# Substitutions in a minibinder against a DUF302 domain-containing protein

The target was the DUF302 domain-containing protein from Poseidonibacter lekithochrous.

Target sequence: MKYSTKSKKSVQEVVDSIVRNSKKRDFGVMNICDVHNMLHSKGASFTGDCQVLDISNPHHVLNLLSTSMDMSMILPSKVFIHSENGETVISMIKAKQFYRKFTDKLDNVADEVEKEMIAIIDSSK

Starting binder sequence: SNSAMSEEEKEEILKIGQKELKELKKDGKPLDFSDPQTQDLAIIAAFLYLQFPDDPEVQELFKQVFN

Structure prediction before any mutation:
């Protein structure tokens, strides 16, 4: 399913906080996608503000890819930060739902990734 | 209560995702997630799913991308 929470900080303030708080937990933000610009490059007239952060811990990634290289389809984990009704919404799709598409033997890894990602998000809101 | 996008924006973005999925799969090859266009499609599918998880067309796009 998904995890979602709200913040009174701006989208950019939340992004900056997530970058800092990820580092504290040995996670790295590997990429940031500006969804507004990406959609406009494809001809959409989307007016919202949305940033997507690719976040990973390299030890988790190495463990997951050693189990199945096809998991590259869902790695690194993505956090969506967007504006909605004057507030910032932070959301992600929970890792267990994705990992179970490849194997049922990584539930413990999925639980750890979810726990750490939620901790990063909660400390950044 | 309200999503990050209007119903009109949702429909436009969904059509972009469906078109790109069709183009990326036209040769019968599996999606290549090292490809930037496929990465954009994954973001589109996930963003729509997070906003409209009960929409059947959004569910189908998400399933076909992350199957």
């Amino acid at each position: 399913m998904k995890y979602s929470t709200k913040s009174k900080k701006s989208v950019q303030e939340v992004v900056d906080s997530i970058v800092r708080n990820s580092k504290k937990r040995d996670f790295g933000v590997m990429n940031i996608c500006d969804v507004h610009n990406m959609l406009h490059s494809k001809g959409a007239s989307f007016t919202g503000d949305c940033q997507v952060l690719d976040i990973s811990n390299p030890h988790h990634v190495l463990n997951l890819l050693s189990t199945s290289m096809d998991m590259s389809m869902i790695l690194p984990s993505k956090v969506f930060i967007h504006s909605e009704n004057g507030e910032t919404v932070i959301s992600m799709i929970k890792a267990k739902q994705f990992y179970r598409k490849f194997t049922d033997k990584l539930d413990n890894v999925a639980d750890e990734v979810e726990k750490e990602m939620i901790a990063i998000i909660d400390s950044s809101k | 209560s309200n999503s990050a996008m209007s119903e009109e924006e949702k429909e436009e973005i969904l059509k972009i995702g469906q078109k790109e999925l069709k183009e990326l799969k036209k040769d019968g090859k599996p999606l290549d997630f090292s490809d930037p266009q496929t990465q954009d499609l994954a973001i589109i599918a996930a963003f729509l799913y997070l906003q409209f998880p009960d929409d059947p067309e959004v569910q189908e796009l998400f399933k076909q991308v992350f199957n």

All structures and binding outcomes described here were computed, not measured.

(1) The first mutant carried Ser3Asn/Ala4Leu in the binder's N-terminal loop, where Ser3 grazed target Glu84 and Ala4 rested against target His82. Predicted binding was unchanged, so the starting design remained the current lead. Leu4 added target Phe46, and binder Asn2 formed a hydrogen bond to target Asn85, but these additions were apparently too modest to matter.

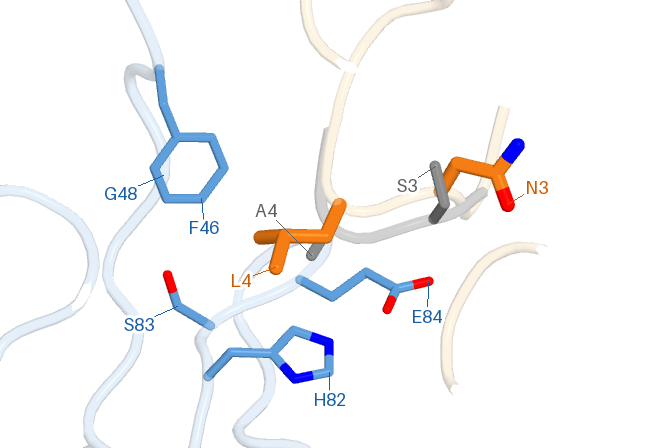
Ser3Asn/Ala4Leu near target Phe46, His82 and Glu84, with old side chains in gray, new ones in orange and target residues in blue. Each close-up shows one of several predicted models, with close polar atoms joined by dashes; the text counts only contacts that most of the models share.

(2) Glu9Pro replaced a residue in binder helix 1 that lay against target Phe46 and hydrogen-bonded to the backbone and side chain of target Thr47. The result was a large predicted loss, and the mutant was discarded. Pro9 made neither bond and only brushed Phe46. Losing these bonds was a likely cause, and proline may also have strained the helix.

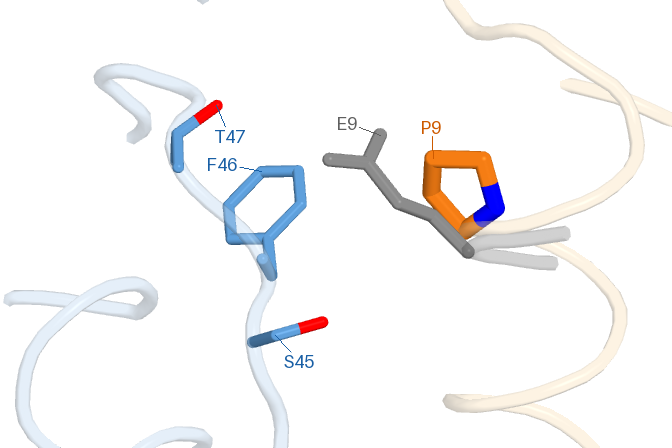
Glu9Pro beside target Ser45, Phe46 and Thr47.

(3) Asn2Met altered a binder loop residue in marginal contact with target Glu84 and Asn85. The modelled interaction stayed about as strong, and the lead was retained. Met2 found no stable partner, suggesting that this position contributed little.

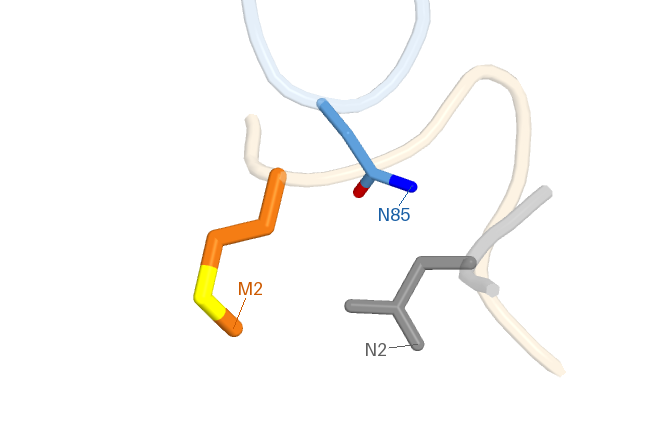
Asn2Met near target Asn85, with the old binder superimposed on the new pose.

(4) Phe66Trp enlarged a ring in binder helix 3 that rested on target Phe98. Predicted binding held level, and the substitution was not kept. The indole also reached target Ile74, but covering more hydrophobic surface here brought no evident benefit.

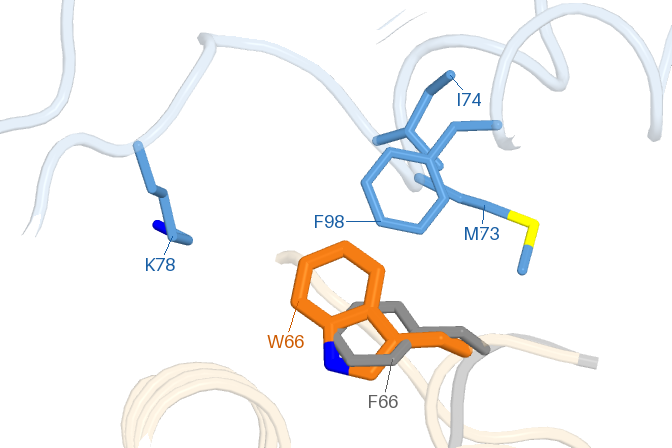
Phe66Trp among target Met73, Ile74, Lys78 and Phe98.

(5) Ala4Phe/Glu20Tyr changed the binder's loop alanine on target His82 and a helix 1 glutamate that formed a salt bridge with target Lys42. The modelled interaction got stronger, and this mutant became the current lead. Phe4 spread across target Phe46, Gly48, His82 and Glu84, while Tyr20 lay against Lys42 without the charge pairing. The broader packing at position 4 was a plausible cause, although this mutant alone could not separate the two substitutions.

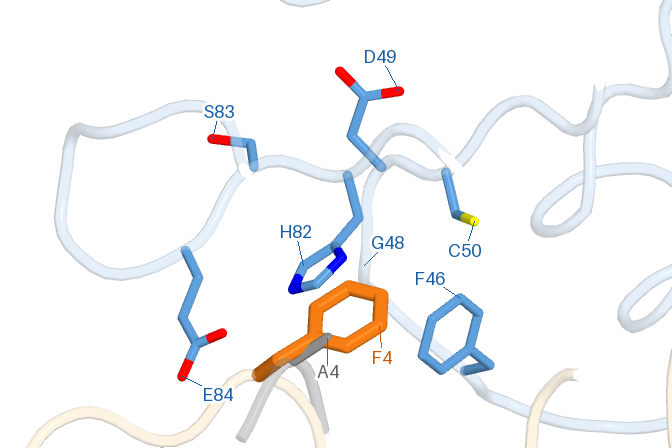
Ala4Phe with target Phe46, Gly48, His82 and Glu84.

(6) Met5Ile affected the next binder loop residue, which leaned on target Phe46. A predicted gain followed, and Ile5 was carried forward. The new side chain hardly reached Phe46 in this model, so the contacts did not explain the improvement.

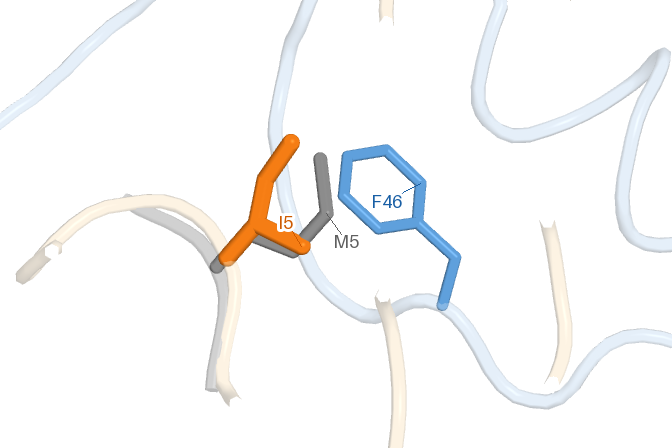
Met5Ile next to target Phe46.

(7) Tyr49Arg/Leu50Val changed neighbors in binder helix 2. Tyr49 touched target Met1 and Ile93, while Leu50 contacted target Lys2, Phe80, Ser91, Met92 and Ile93 and hydrogen-bonded to Lys2 through its backbone. Predicted binding was essentially unchanged, and the lead stood. Arg49 retained Ile93, and Val50 kept Phe80, Ile93 and the backbone bond, which may have been the contacts that mattered most.

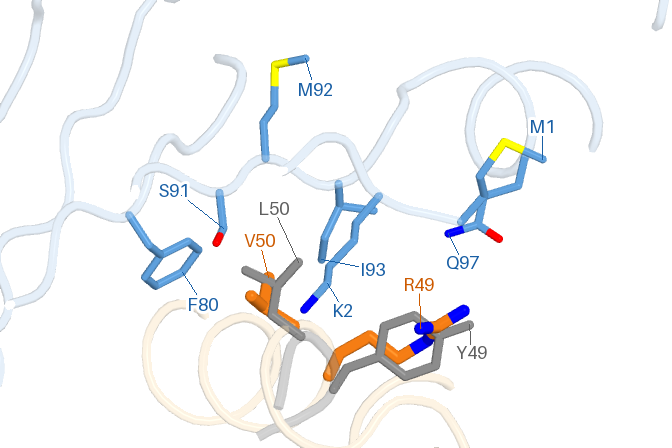
Tyr49Arg/Leu50Val facing target Met1, Lys2, Phe80 and Ile93.

(8) Phe4Leu/Ala46Val replaced the binder's loop ring, by then touching target Phe46, Gly48, Cys50, His82 and Glu84, and a helix 2 alanine on target Phe80. The modelled interaction became much weaker, and neither substitution was kept. Leu4 held only His82, whereas Val46 kept Phe80 and added target Ile93. Lost aromatic packing seemed the likelier cause, but crowding by the valine could not be excluded.

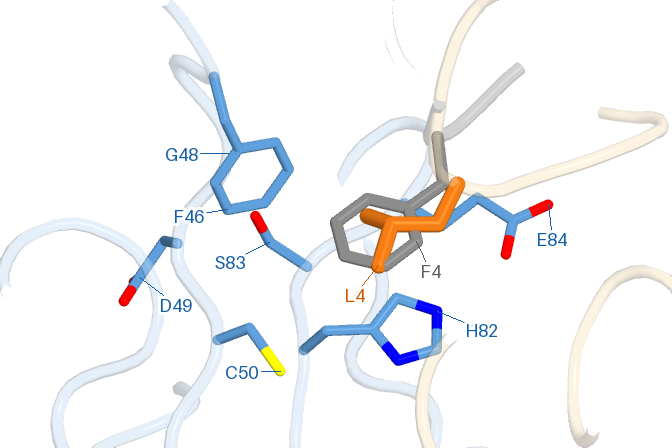
Phe4Leu with target Phe46, Cys50, His82 and Glu84.

(9) Phe47Leu shrank a residue in binder helix 2 that contacted target Val35, Phe46, Cys50 and Phe80. Predicted binding was improved, making this mutant the current lead. Leu47 kept only Phe80, but binder Ile5 now packed against target Phe46 and binder Gln39 hydrogen-bonded to target Lys78. Although a few other contacts were lost, the smaller side chain may have let the binder settle more favorably.

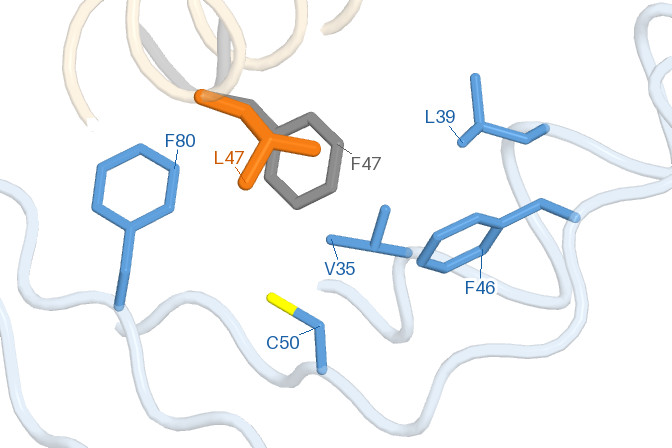
Phe47Leu among target Val35, Phe46, Cys50 and Phe80.

(10) Phe4Ala/Leu47Phe restored two of the binder's starting residues. Phe4 had covered target Phe46, Cys50, His82 and Glu84, and Leu47 had touched target Phe80. Predicted binding was sharply reduced, and the lead was retained. Ala4 merely skimmed target Ser83 and Glu84, and hydrogen bonds to target Lys42, Lys78 and Asn85 disappeared. Phe47 regained target Phe46 and Cys50, yet a ring there apparently could not stand in for one in the loop.

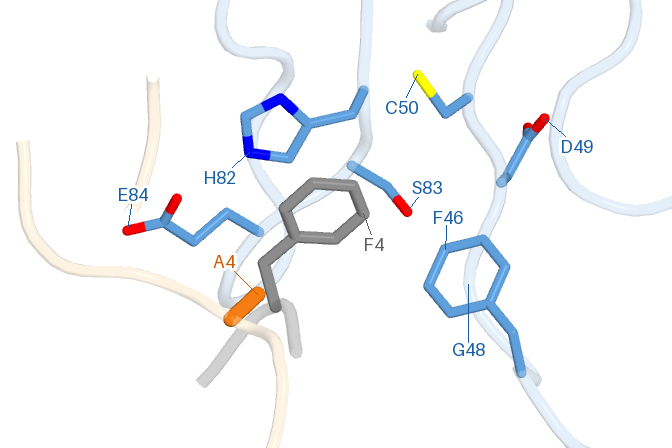
Phe4Ala near target Phe46, Cys50, Ser83 and Glu84.

(11) Tyr49Trp enlarged a binder helix 2 residue that now only grazed target Ile93. There was neither a predicted gain nor a loss, and tyrosine stayed. Trp49 packed against target Met1 and Ile93, while binder Ile13 lost target Phe46. These changes may have been minor or may have offset each other.

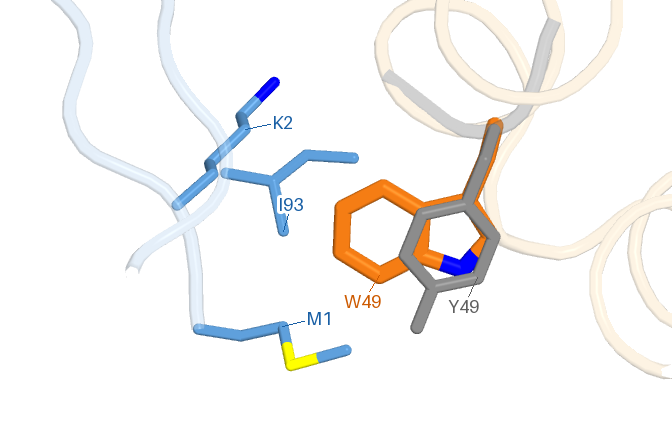
Tyr49Trp beside target Met1, Lys2 and Ile93.

(12) Phe4Ala, made alone, removed the binder ring that lay on target Phe46, Cys50, His82 and Glu84. It caused a large predicted loss and was rejected. Ala4 still touched His82 and Glu84 but reached neither Phe46 nor Cys50, and hydrogen bonds from binder Ser3 and Gln39 were lost. This isolated the importance of Phe4, probably because its ring spanned the target surface between Phe46 and His82.

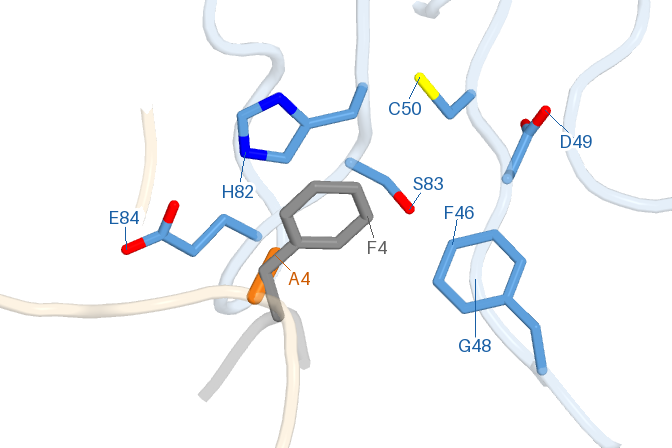
Phe4Ala with target Phe46, Cys50, His82 and Glu84.

(13) Tyr20Glu reverted the binder helix 1 residue lying against target Lys42. Predicted binding was about the same, so Tyr20 remained. Glu20 recovered the salt bridge, while binder Gln37 and Gln39 lost their hydrogen bonds to the target. Since either residue served, the predicted gain in mutant 5 most likely came from Phe4.

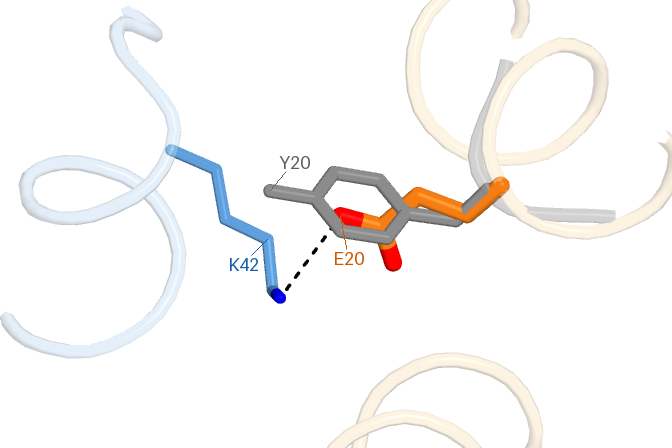
Tyr20Glu next to target Lys42.

(14) Ile44Met changed a binder helix 2 residue seated on target Met38 and Leu39. The modelled interaction kept its strength, and the lead did not change. Met44 preserved both contacts and extended to target Lys42, consistent with a site that accepted more than one hydrophobic shape.

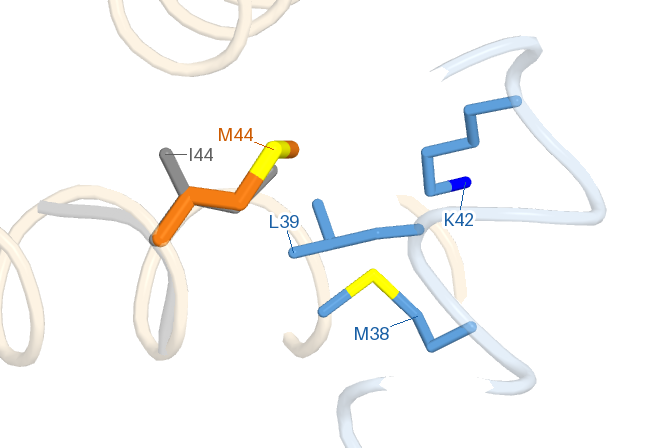
Ile44Met against target Met38, Leu39 and Lys42.

(15) Ile5Val shortened the binder loop residue resting on target Phe46. With predicted binding unchanged, Ile5 was retained. Val5 made only faint contact with Phe46. Isoleucine and valine both branch at the beta carbon, unlike the original methionine, so an influence on loop shape may have mattered more than direct contact.

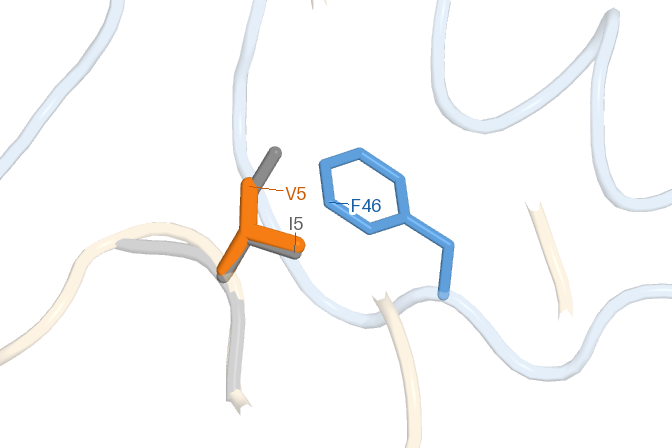
Ile5Val beside target Phe46.

(16) Tyr49Asn put a small polar side chain in place of the binder ring that brushed target Ile93. It made no appreciable difference to predicted binding and was not adopted. Asn49 touched Ile93 just as lightly. The tolerance of tryptophan, asparagine and, in a double mutant, arginine suggested a peripheral position.

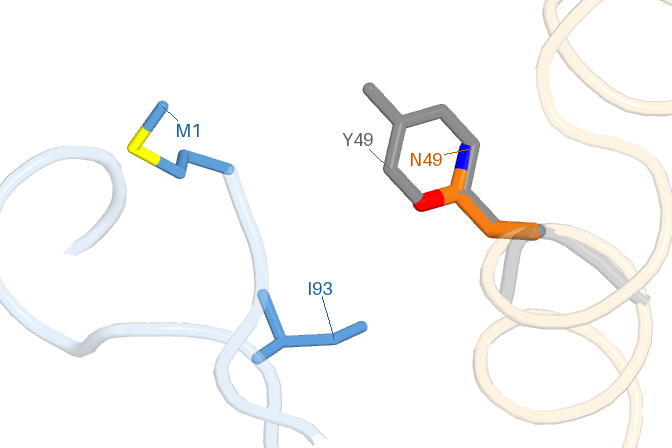
Tyr49Asn near target Met1 and Ile93.

(17) Glu12Arg/Ile44Val involved binder helices 1 and 2. Glu12 lay on target Ala44 and hydrogen-bonded to the backbone of target Ser45, while Ile44 contacted target Met38 and Leu39. The modelled interaction was comparable to that of the current lead, which was kept. Arg12 gave up Ala44 but bonded to both backbone and side chain of Ser45, and Val44 held only Met38. The charge reversal was perhaps tolerated because the hydrogen-bond partner was neutral.

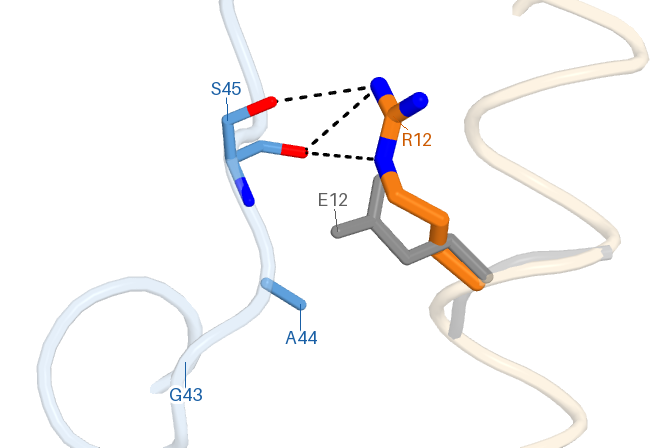
Glu12Arg alongside target Gly43, Ala44 and Ser45.

(18) Phe33Asp/Phe66Trp replaced a binder loop ring on target Met73 and the helix 3 residue whose backbone now hydrogen-bonded to target Lys101. Predicted binding stayed level, and neither substitution was carried forward. Asp33 hydrogen-bonded to target Ser72 and the Met73 backbone, while Trp66 contacted target Ile74, Lys78 and Phe98. The polar bonds at position 33 may have compensated for the missing ring.

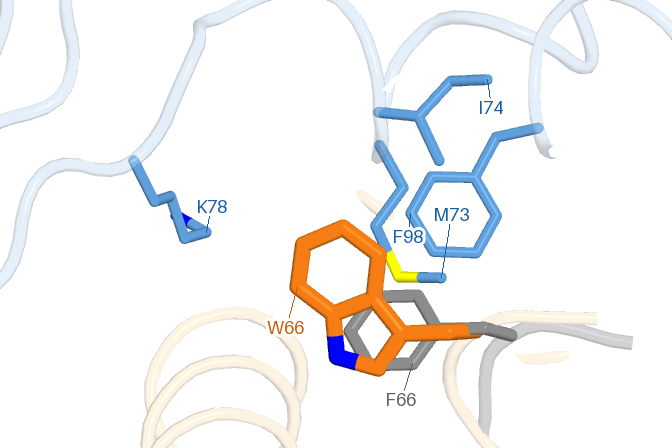
Phe66Trp with target Ile74, Lys78 and Phe98.

(19) Asp40Glu/Gln51Met lay in binder helix 2, where Asp40 contacted target Met38 and formed a salt bridge with target Lys42, and Gln51 grazed target His82. Predicted binding was reduced, and the mutant was dropped. Glu40 kept the salt bridge and Met51 packed against His82, but binder Gln37 and Gln39 lost their hydrogen bonds. Those bonds had also vanished without penalty in mutant 13, so the contacts gave no clear explanation, and neither substitution could be singled out.

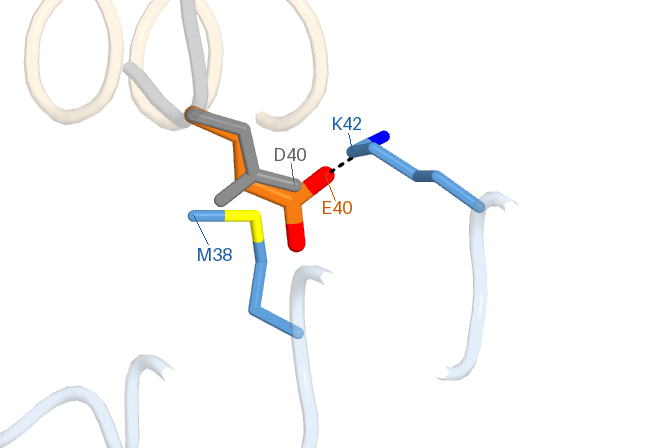
Asp40Glu beside target Met38 and Lys42.

The best design overall was mutant 9, which differed from the start by Ala4Phe/Met5Ile/Glu20Tyr/Phe47Leu. Its predicted binding was greatly improved over that of the starting design, and its interface was modelled with confidence.

Final binder sequence: SNSFISEEEKEEILKIGQKYLKELKKDGKPLDFSDPQTQDLAIIAALLYLQFPDDPEVQELFKQVFN

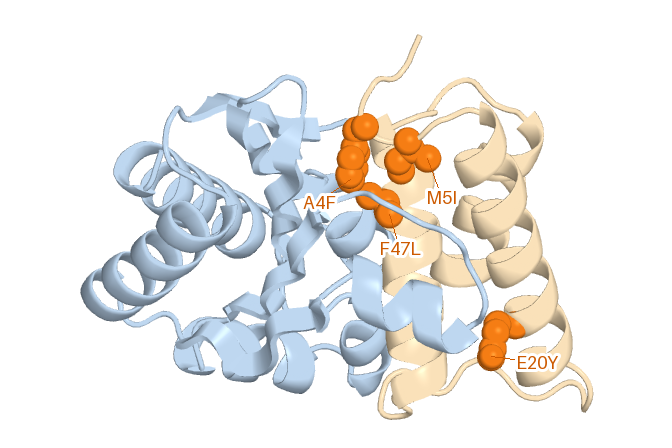
The final complex, with the target in pale blue, the binder in pale orange and the side chains that differ from the start as orange spheres.

Against this target, the predictions most clearly favored phenylalanine at binder position 4, spanning target Phe46, Cys50, His82 and Glu84. They also favored a beta-branched residue at position 5, leucine over phenylalanine at position 47 against target Phe80, and retention of Glu9 with its hydrogen bonds to target Thr47. Hydrophobic binder residues carried much of the remaining modelled interface: Ile13, Ile16, Ile43 and Ile44 around target Met38, Leu39 and Lys42, and Ala46, Leu50 and Phe62 across target Phe80, Ile93 and Phe98. Several of these were never varied. Binder Asp40 supplied a salt bridge to target Lys42.

Binder positions 2, 3, 12, 20, 33, 44, 49, 50 and 66 tolerated the alternatives tried, and extra contacts there brought no predicted gain. The predictions disfavored alanine at position 4, proline at position 9, and the pairs Phe4Leu/Ala46Val and Asp40Glu/Gln51Met. Overall, they favored a well-placed ring in the N-terminal loop over added bulk elsewhere.